Researcher: A tryptophan sits on a helix of the target, a DUF309 domain-containing protein from Sulfurimonas, among glutamates and hydrophobic side chains. The binder is a nanobody, numbered sequentially along its chain rather than by an antibody scheme.

Target: MSEHKKQLDSFIENLKNKNFYDAHEDIELLWFKRRFEDSDEIKLLKGFINASVSFELYKKGKVEASKKVWQTYLKYRELIHKIDSPHLYMYNLIIEEIQSIKEAQDKIG

Starting binder: QLQLVESGGGLVQAGGSMRLSCAASRNYFIIAMGWHRQAPGKQRELVAKIFNRITEYADSVKGRFTISRDNTKNTVYLQMNSLKVEDTAVYYCAAEDRLDGREYWGQGTQVTVSS

Co-folded model of the target and the binder:
């Protein structure tokens, strides 16, 4: 199993378990060494980081900061339509999971 | 605005040790923290950086300096051993903030290594 796929699997598992701080670290490991690339896929990974950061901030009661980083996720999420990657299936699963978490938070609040 | 405060600098004899500390004003979602230094008449250079569990060092300090980060993730340390006169510089803390994507710098702390 590739290191890339391993970190995506870990990210999904951490999202499902509401371990949002750990989740953001999973994607940071994929993103950090490549963060200067002019790549829609790397920007999408930055989006996933921002979604998990948003969820952790929400848990901590930092609603305004959570909203700001969520907008960054929404911006980069749109890059899914431009990406040609062997990981595309996993990215769509992640987007679905993030949406599910967001909807659950909105019902509480 | 993320704020960084360095401490621990001063005068030390060659061969000695010193520990620098840098505290950030926020204790969460700081991507990377690190140390740069600038000697008189020279350009600022990276000394050490820590990101998650990954550390990176300038060749000139490998084996002598150790960067670490506390459990709260808002404080970074630079343990400097086997200090040399050429380590004399102003040492700056830097941090990359996850929340706004910007890099922030401290005011610097002087380290002077005497022979």
């Amino acid at each position: 199993m590739s290191e890339h796929k391993k970190q995506l699997d870990s990210f999904i598992e951490n999202l499902k378990n509401k371990n949002f701080y750990d989740a953001h670290e999973d994607i940071e490991l994929l993103w950090f060494k490549r963060r200067f690339e002019d790549s829609d896929e790397i920007k999408l990974l930055k989006g996933f980081i921002n979604a998990s950061v948003s969820f952790e901030l929400y848990k901590k009661g930092k609603v305004e900061a959570s909203k700001k980083v969520w907008q960054t996720y929404l911006k980069y999420r749109e890059l899914i339509h431009k990406i040609d990657s062997p990981h595309l299936y996993m990215y769509n699963l992640i987007i679905e999971e993030i949406q599910s978490i967001k909807e659950a938070q909105d019902k509480i609040g | 605005q993320l704020q960084l405060v360095e401490s621990g600098g001063g005068l030390v004899q060659a061969g000695g040790s010193m520990r620098l500390s840098c505290a950030a004003s926020r204790n969460y979602f700081i991507i990377a923290m690190g140390w740069h230094r600038q000697a008189p008449g020279k350009q600022r250079e990276l000394v050490a950086k820590i990101f998650n569990r990954i550390t990176e060092y300038a060749d000139s300090v490998k084996g002598r300096f150790t960067i670490s980060r506390d459990n709260t993730k808002n404080t970074v340390y630079l343990q400097m051993n086997s200090l040399k006169v050429e380590d004399t510089a102003v040492y700056y803390c830097a941090a990359e903030d996850r929340l706004d994507g910007r890099e922030y710098w401290g005011q610097g702390t002087q380290v002077t290594v005497s022979s």

Modeller: The structures and binding outcomes here all come from computed predictions, not measurements.

Researcher: Does N52→E, in the binder's CDR2, hurt binding?

Modeller: Yes, predicted binding suffers. The asparagine rests against target L29, while the glutamate variant has no reliable placement. Target E25 and E28 are nearby, so charge repulsion is a likely cause.

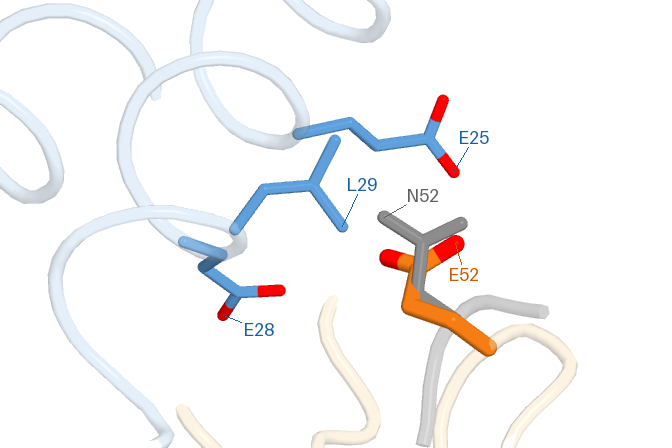
N52→E beside target E25, E28 and L29, with the old side chain gray, the new one orange and target residues blue. In every panel, a dashed line is a polar contact in that particular model; some don't hold up in repeat predictions, and the text doesn't count them.

Researcher: Does binding get worse or better with Y28→G in CDR1?

Modeller: Worse, the prediction says. The tyrosine lies against target L57 and K62, and with glycine the binding mode becomes uncertain. Removing the ring probably costs that packing and may loosen the loop.

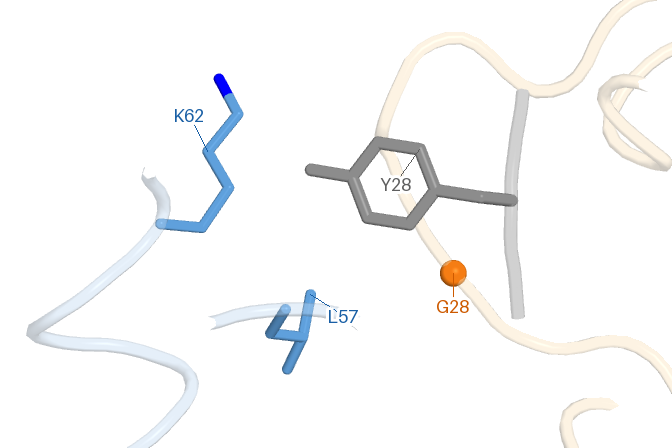
Y28→G with target L57 and K62.

Researcher: Does N52→R lose or gain affinity relative to the parent sequence, still the starting design?

Modeller: It gains a great deal of predicted affinity. Arginine keeps the contact with target L29, reaches target E25 and hydrogen-bonds to its backbone. A long, positive side chain plausibly suits this acidic stretch of helix, which also fits the loss with glutamate. The parent sequence now carries R52.

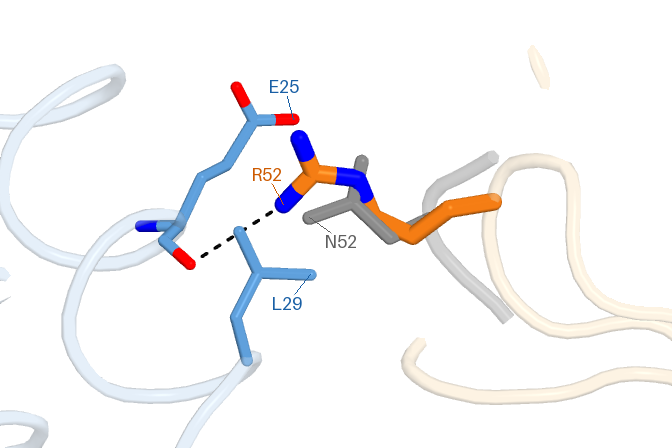
N52→R with target E25 and L29.

Researcher: Does F29→M in CDR1 make this a better or a worse binder?

Modeller: A far worse binder, as modelled. The phenylalanine nestles among target Y21, H24, V53, E56 and L57, all on helices. The methionine variant cannot be placed with confidence. Methionine is hydrophobic too, but its flexible chain probably cannot fill that pocket as a flat ring does.

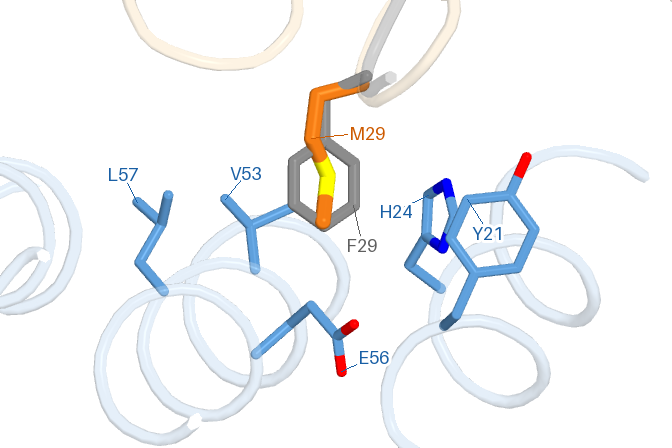
F29→M amid target Y21, H24, V53, E56 and L57.

Researcher: Does L99→Q in CDR3 improve binding?

Modeller: No, it is predicted to bind much worse. The leucine only grazes target V53, L57 and V69, yet glutamine leaves no dependable model of the complex. A polar amide may be unwelcome by that hydrophobic patch, but such light contacts do not explain so large a loss.

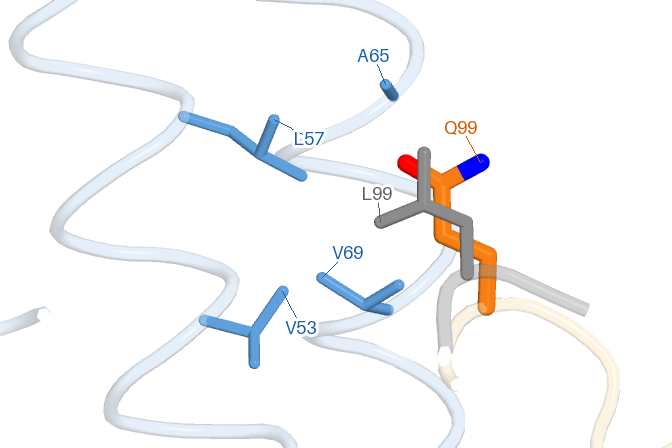
L99→Q with target V53, L57, A65 and V69.

Researcher: Does F51→V in CDR2 push affinity up or down?

Modeller: Down, and steeply, in the prediction. The binder's ring presses against target E28 and F32, whereas the valine variant finds no convincing position. The short, branched side chain probably cannot reach across to the helix.

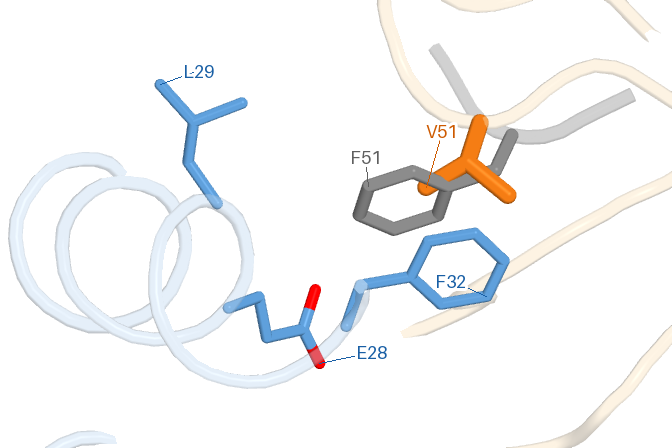
F51→V with target E28, L29 and F32.

Researcher: Would R98→W in CDR3 hurt binding?

Modeller: Yes, computed binding suffers badly. The arginine lies along target W31, I49 and V53, and both packs against target E28 and forms a salt bridge with it. With tryptophan, the arrangement is unresolved. Its ring offers hydrophobic surface, but lacks the charge and is probably too wide for that space.

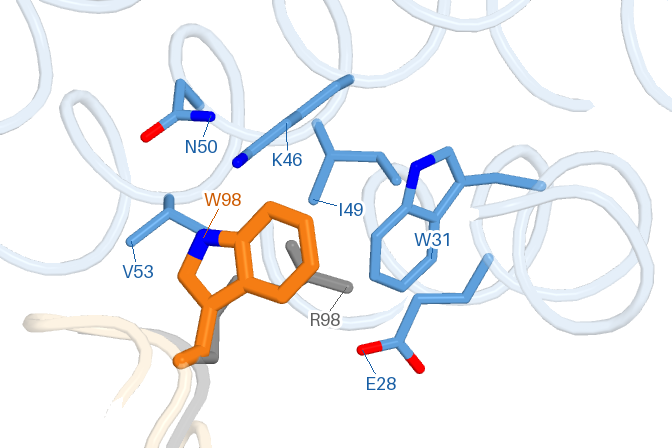
R98→W with target E28, W31, K46, I49, N50 and V53.

Researcher: Is binding worse or better with Y28→L?

Modeller: Much worse is the expectation. In the current parent sequence, the tyrosine leans on target K62 and hydrogen-bonds to it. Leucine yields no trustworthy complex, and its side chain cannot make that bond, so hydrophobic bulk alone seems insufficient.

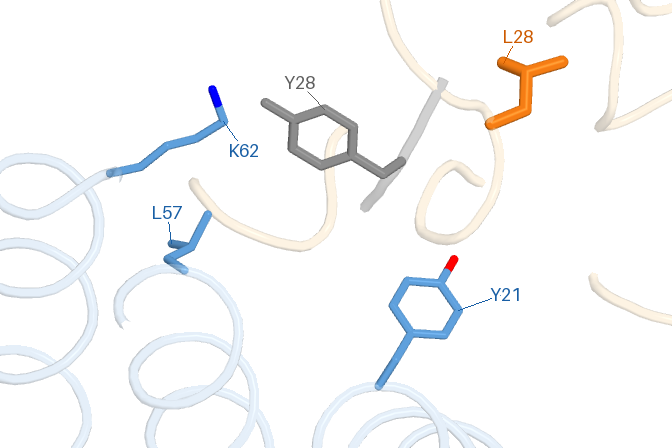
Y28→L, laid onto the earlier design's pose, with target Y21, L57 and K62.

Researcher: Does Y28→I lose or gain affinity?

Modeller: It loses predicted affinity heavily. Isoleucine also lacks the ring and hydroxyl that tyrosine offers target K62, and its own contacts remain uncertain. Together with glycine and leucine, it suggests that tyrosine's reach, aromatic face or hydrogen bonding matters, though these rounds do not separate them.

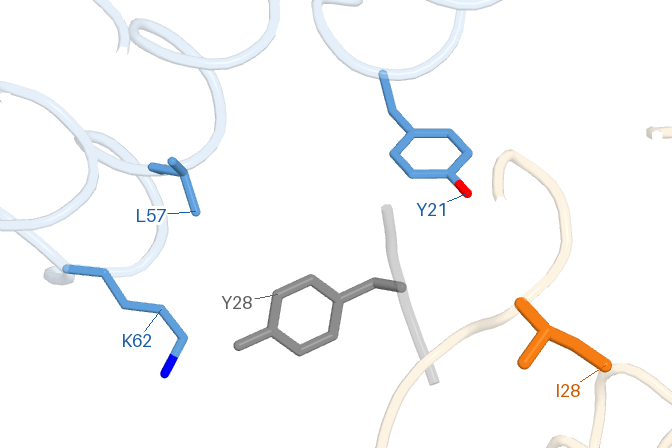
Y28→I, overlaid on the earlier design's pose, with target Y21, L57 and K62.

Researcher: Does F29→Y give a better or a worse binder?

Modeller: A much worse one, by prediction. The change only adds a hydroxyl, yet the binder no longer docks convincingly. The pocket that phenylalanine occupies between target Y21, H24, V53, E56 and L57 may lack room or a partner for a polar tip.

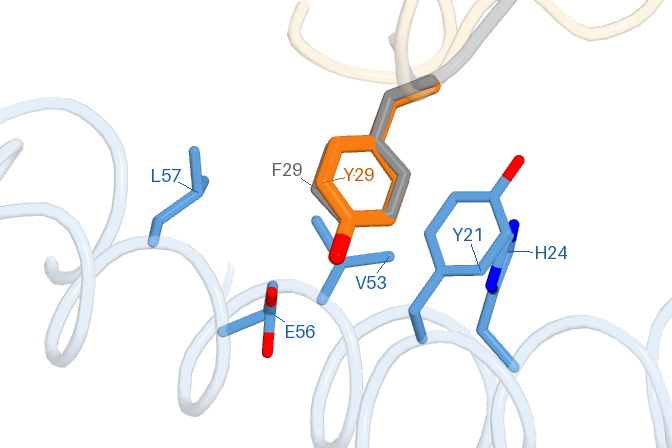
F29→Y amid target Y21, H24, V53, E56 and L57.

Researcher: Does F51→W make it bind better?

Modeller: Yes, modelled binding goes up. Tryptophan retains the packing against target E28 and F32, extends to target L29 and adds a hydrogen bond to that same E28. Elsewhere, binder E96 now packs against target R35. Given the loss with valine, a large aromatic side chain seems to suit this position, and the indole NH supplies a donor that phenylalanine lacks. W51 joins R52 in the parent sequence.

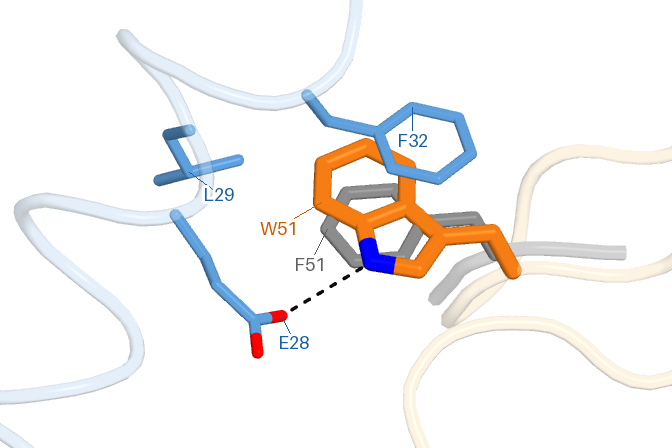
F51→W with target E28, L29 and F32.

Researcher: Does E96→W in CDR3 move affinity up or down?

Modeller: Sharply down, as computed. The glutamate forms a salt bridge with R35, on a target loop, and lies against it. The tryptophan variant has no well-defined binding mode, probably because it removes the charge pair and adds bulk.

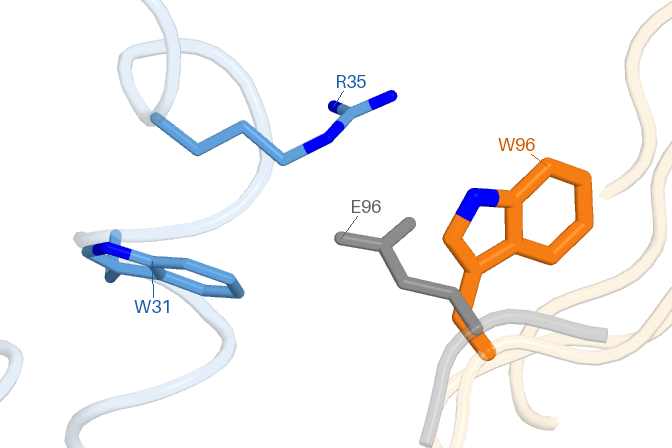
E96→W with target W31 and R35.

Researcher: With W51 now in the binder, does F29→Y hurt binding?

Modeller: Yes, predicted binding again suffers greatly. This time the tyrosine can be placed: it keeps target Y21, H24, V53 and L57, but loses phenylalanine's contact with target E56. The hydroxyl may shift the ring unfavorably, although that small difference hardly accounts for the size of the drop.

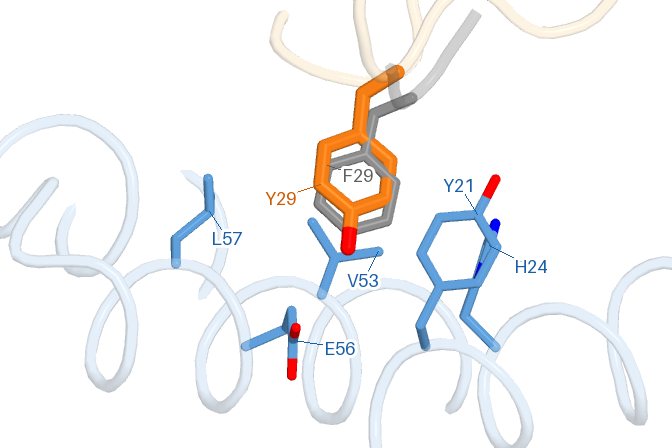
F29→Y with target Y21, H24, V53, E56 and L57.

Researcher: Does binding get worse or better with F29→L?

Modeller: Far worse, according to the prediction, and no credible complex emerges. Leucine is smaller and not flat, so it probably cannot span the pocket from target Y21 and H24 to V53 and L57. With methionine and tyrosine also losing, the pocket appears to favor an unadorned phenyl ring.

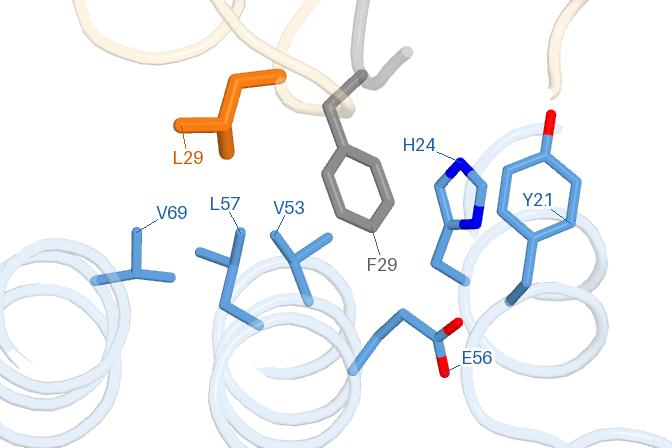
F29→L with target Y21, H24, V53, E56, L57 and V69.

Researcher: Does I31→W in CDR1 lose or gain affinity against the parent sequence?

Modeller: It loses a lot of computed affinity. The binder's isoleucine sits against the target's aromatic pair, W31 and F32. The variant cannot be positioned reliably, perhaps because a bulky indole crowds a surface that binder R98 also uses.

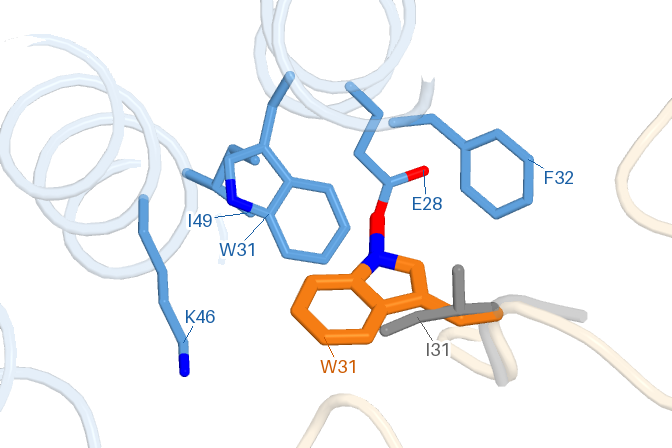
Binder I31→W with target E28, W31, F32, K46 and I49.

Researcher: Does A32→E in CDR1 make a better or a worse binder?

Modeller: A better binder, as predicted. Glutamate keeps alanine's contact with target F32 and adds a salt bridge to target R35. Binder K49 no longer holds its positive charge close to that arginine, while binder E96 loses its packing there but keeps its salt bridge. Better charge matching around target R35 is the likely reason. E32 enters the parent sequence.

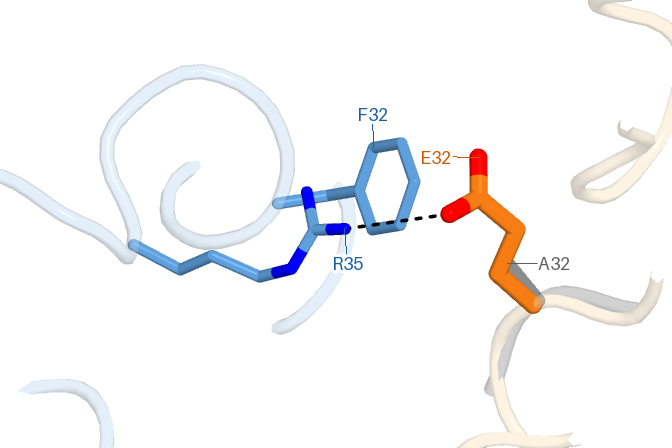
A32→E with target F32 and R35.

Researcher: Does I54→Q in CDR2 improve binding?

Modeller: No, expected binding stays about the same. Isoleucine and glutamine each just brush K33 on a target loop, so this position probably contributes little. The parent sequence keeps I54.

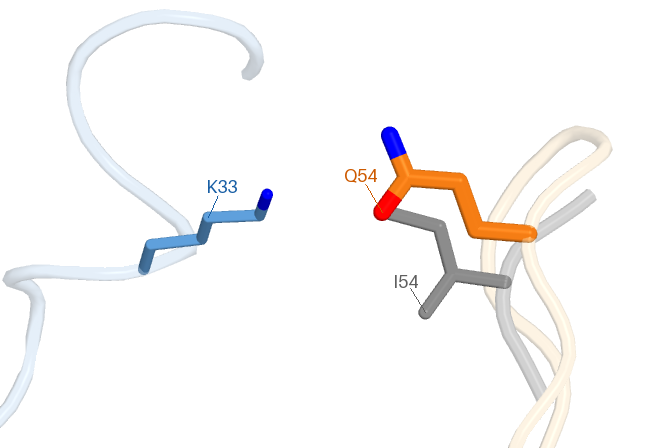
I54→Q with target K33.

Researcher: Which design ranks highest overall?

Modeller: The one carrying A32→E, F51→W and N52→R. It is predicted to bind far better than the start, with a confidently modelled interface.

Its sequence: QLQLVESGGGLVQAGGSMRLSCAASRNYFIIEMGWHRQAPGKQRELVAKIWRRITEYADSVKGRFTISRDNTKNTVYLQMNSLKVEDTAVYYCAAEDRLDGREYWGQGTQVTVSS

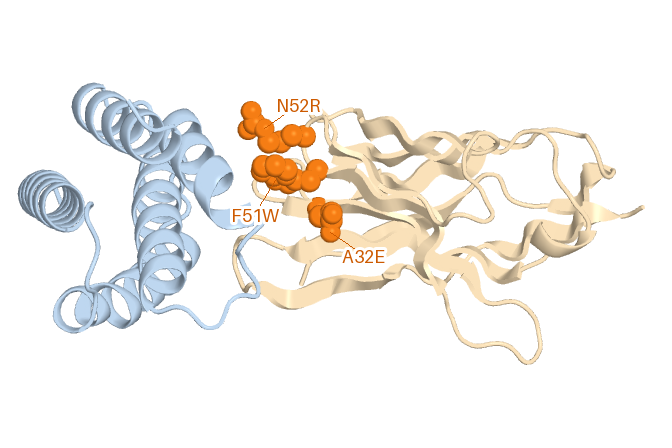
The whole final complex, with the target pale blue, the binder pale orange and side chains that differ from the start as orange spheres.

Researcher: What does this target want from a binder?

Modeller: The predictions favor closely fitted side chains against its helices. Binder F29 fills the pocket around target Y21, H24 and V53, binder Y28 meets target K62, and binder I31 lies against target W31 and F32. At binder position 51, they favor a large aromatic that can hydrogen-bond to target E28.

They also favor complementary charges. Binder R98 pairs with target E28, and binder E32 and E96 pair with target R35. Arginine is preferred at binder position 52, near the acidic helix, although in the final model it only packs against target L29, so its earlier hydrogen bond may not be essential.

On the binder, the predictions argue against glutamate at 52, valine at 51, glutamine in place of L99, and tryptophan at 31, 96 or 98. They also disfavor every replacement tried for Y28 and F29, even one that adds only a hydroxyl.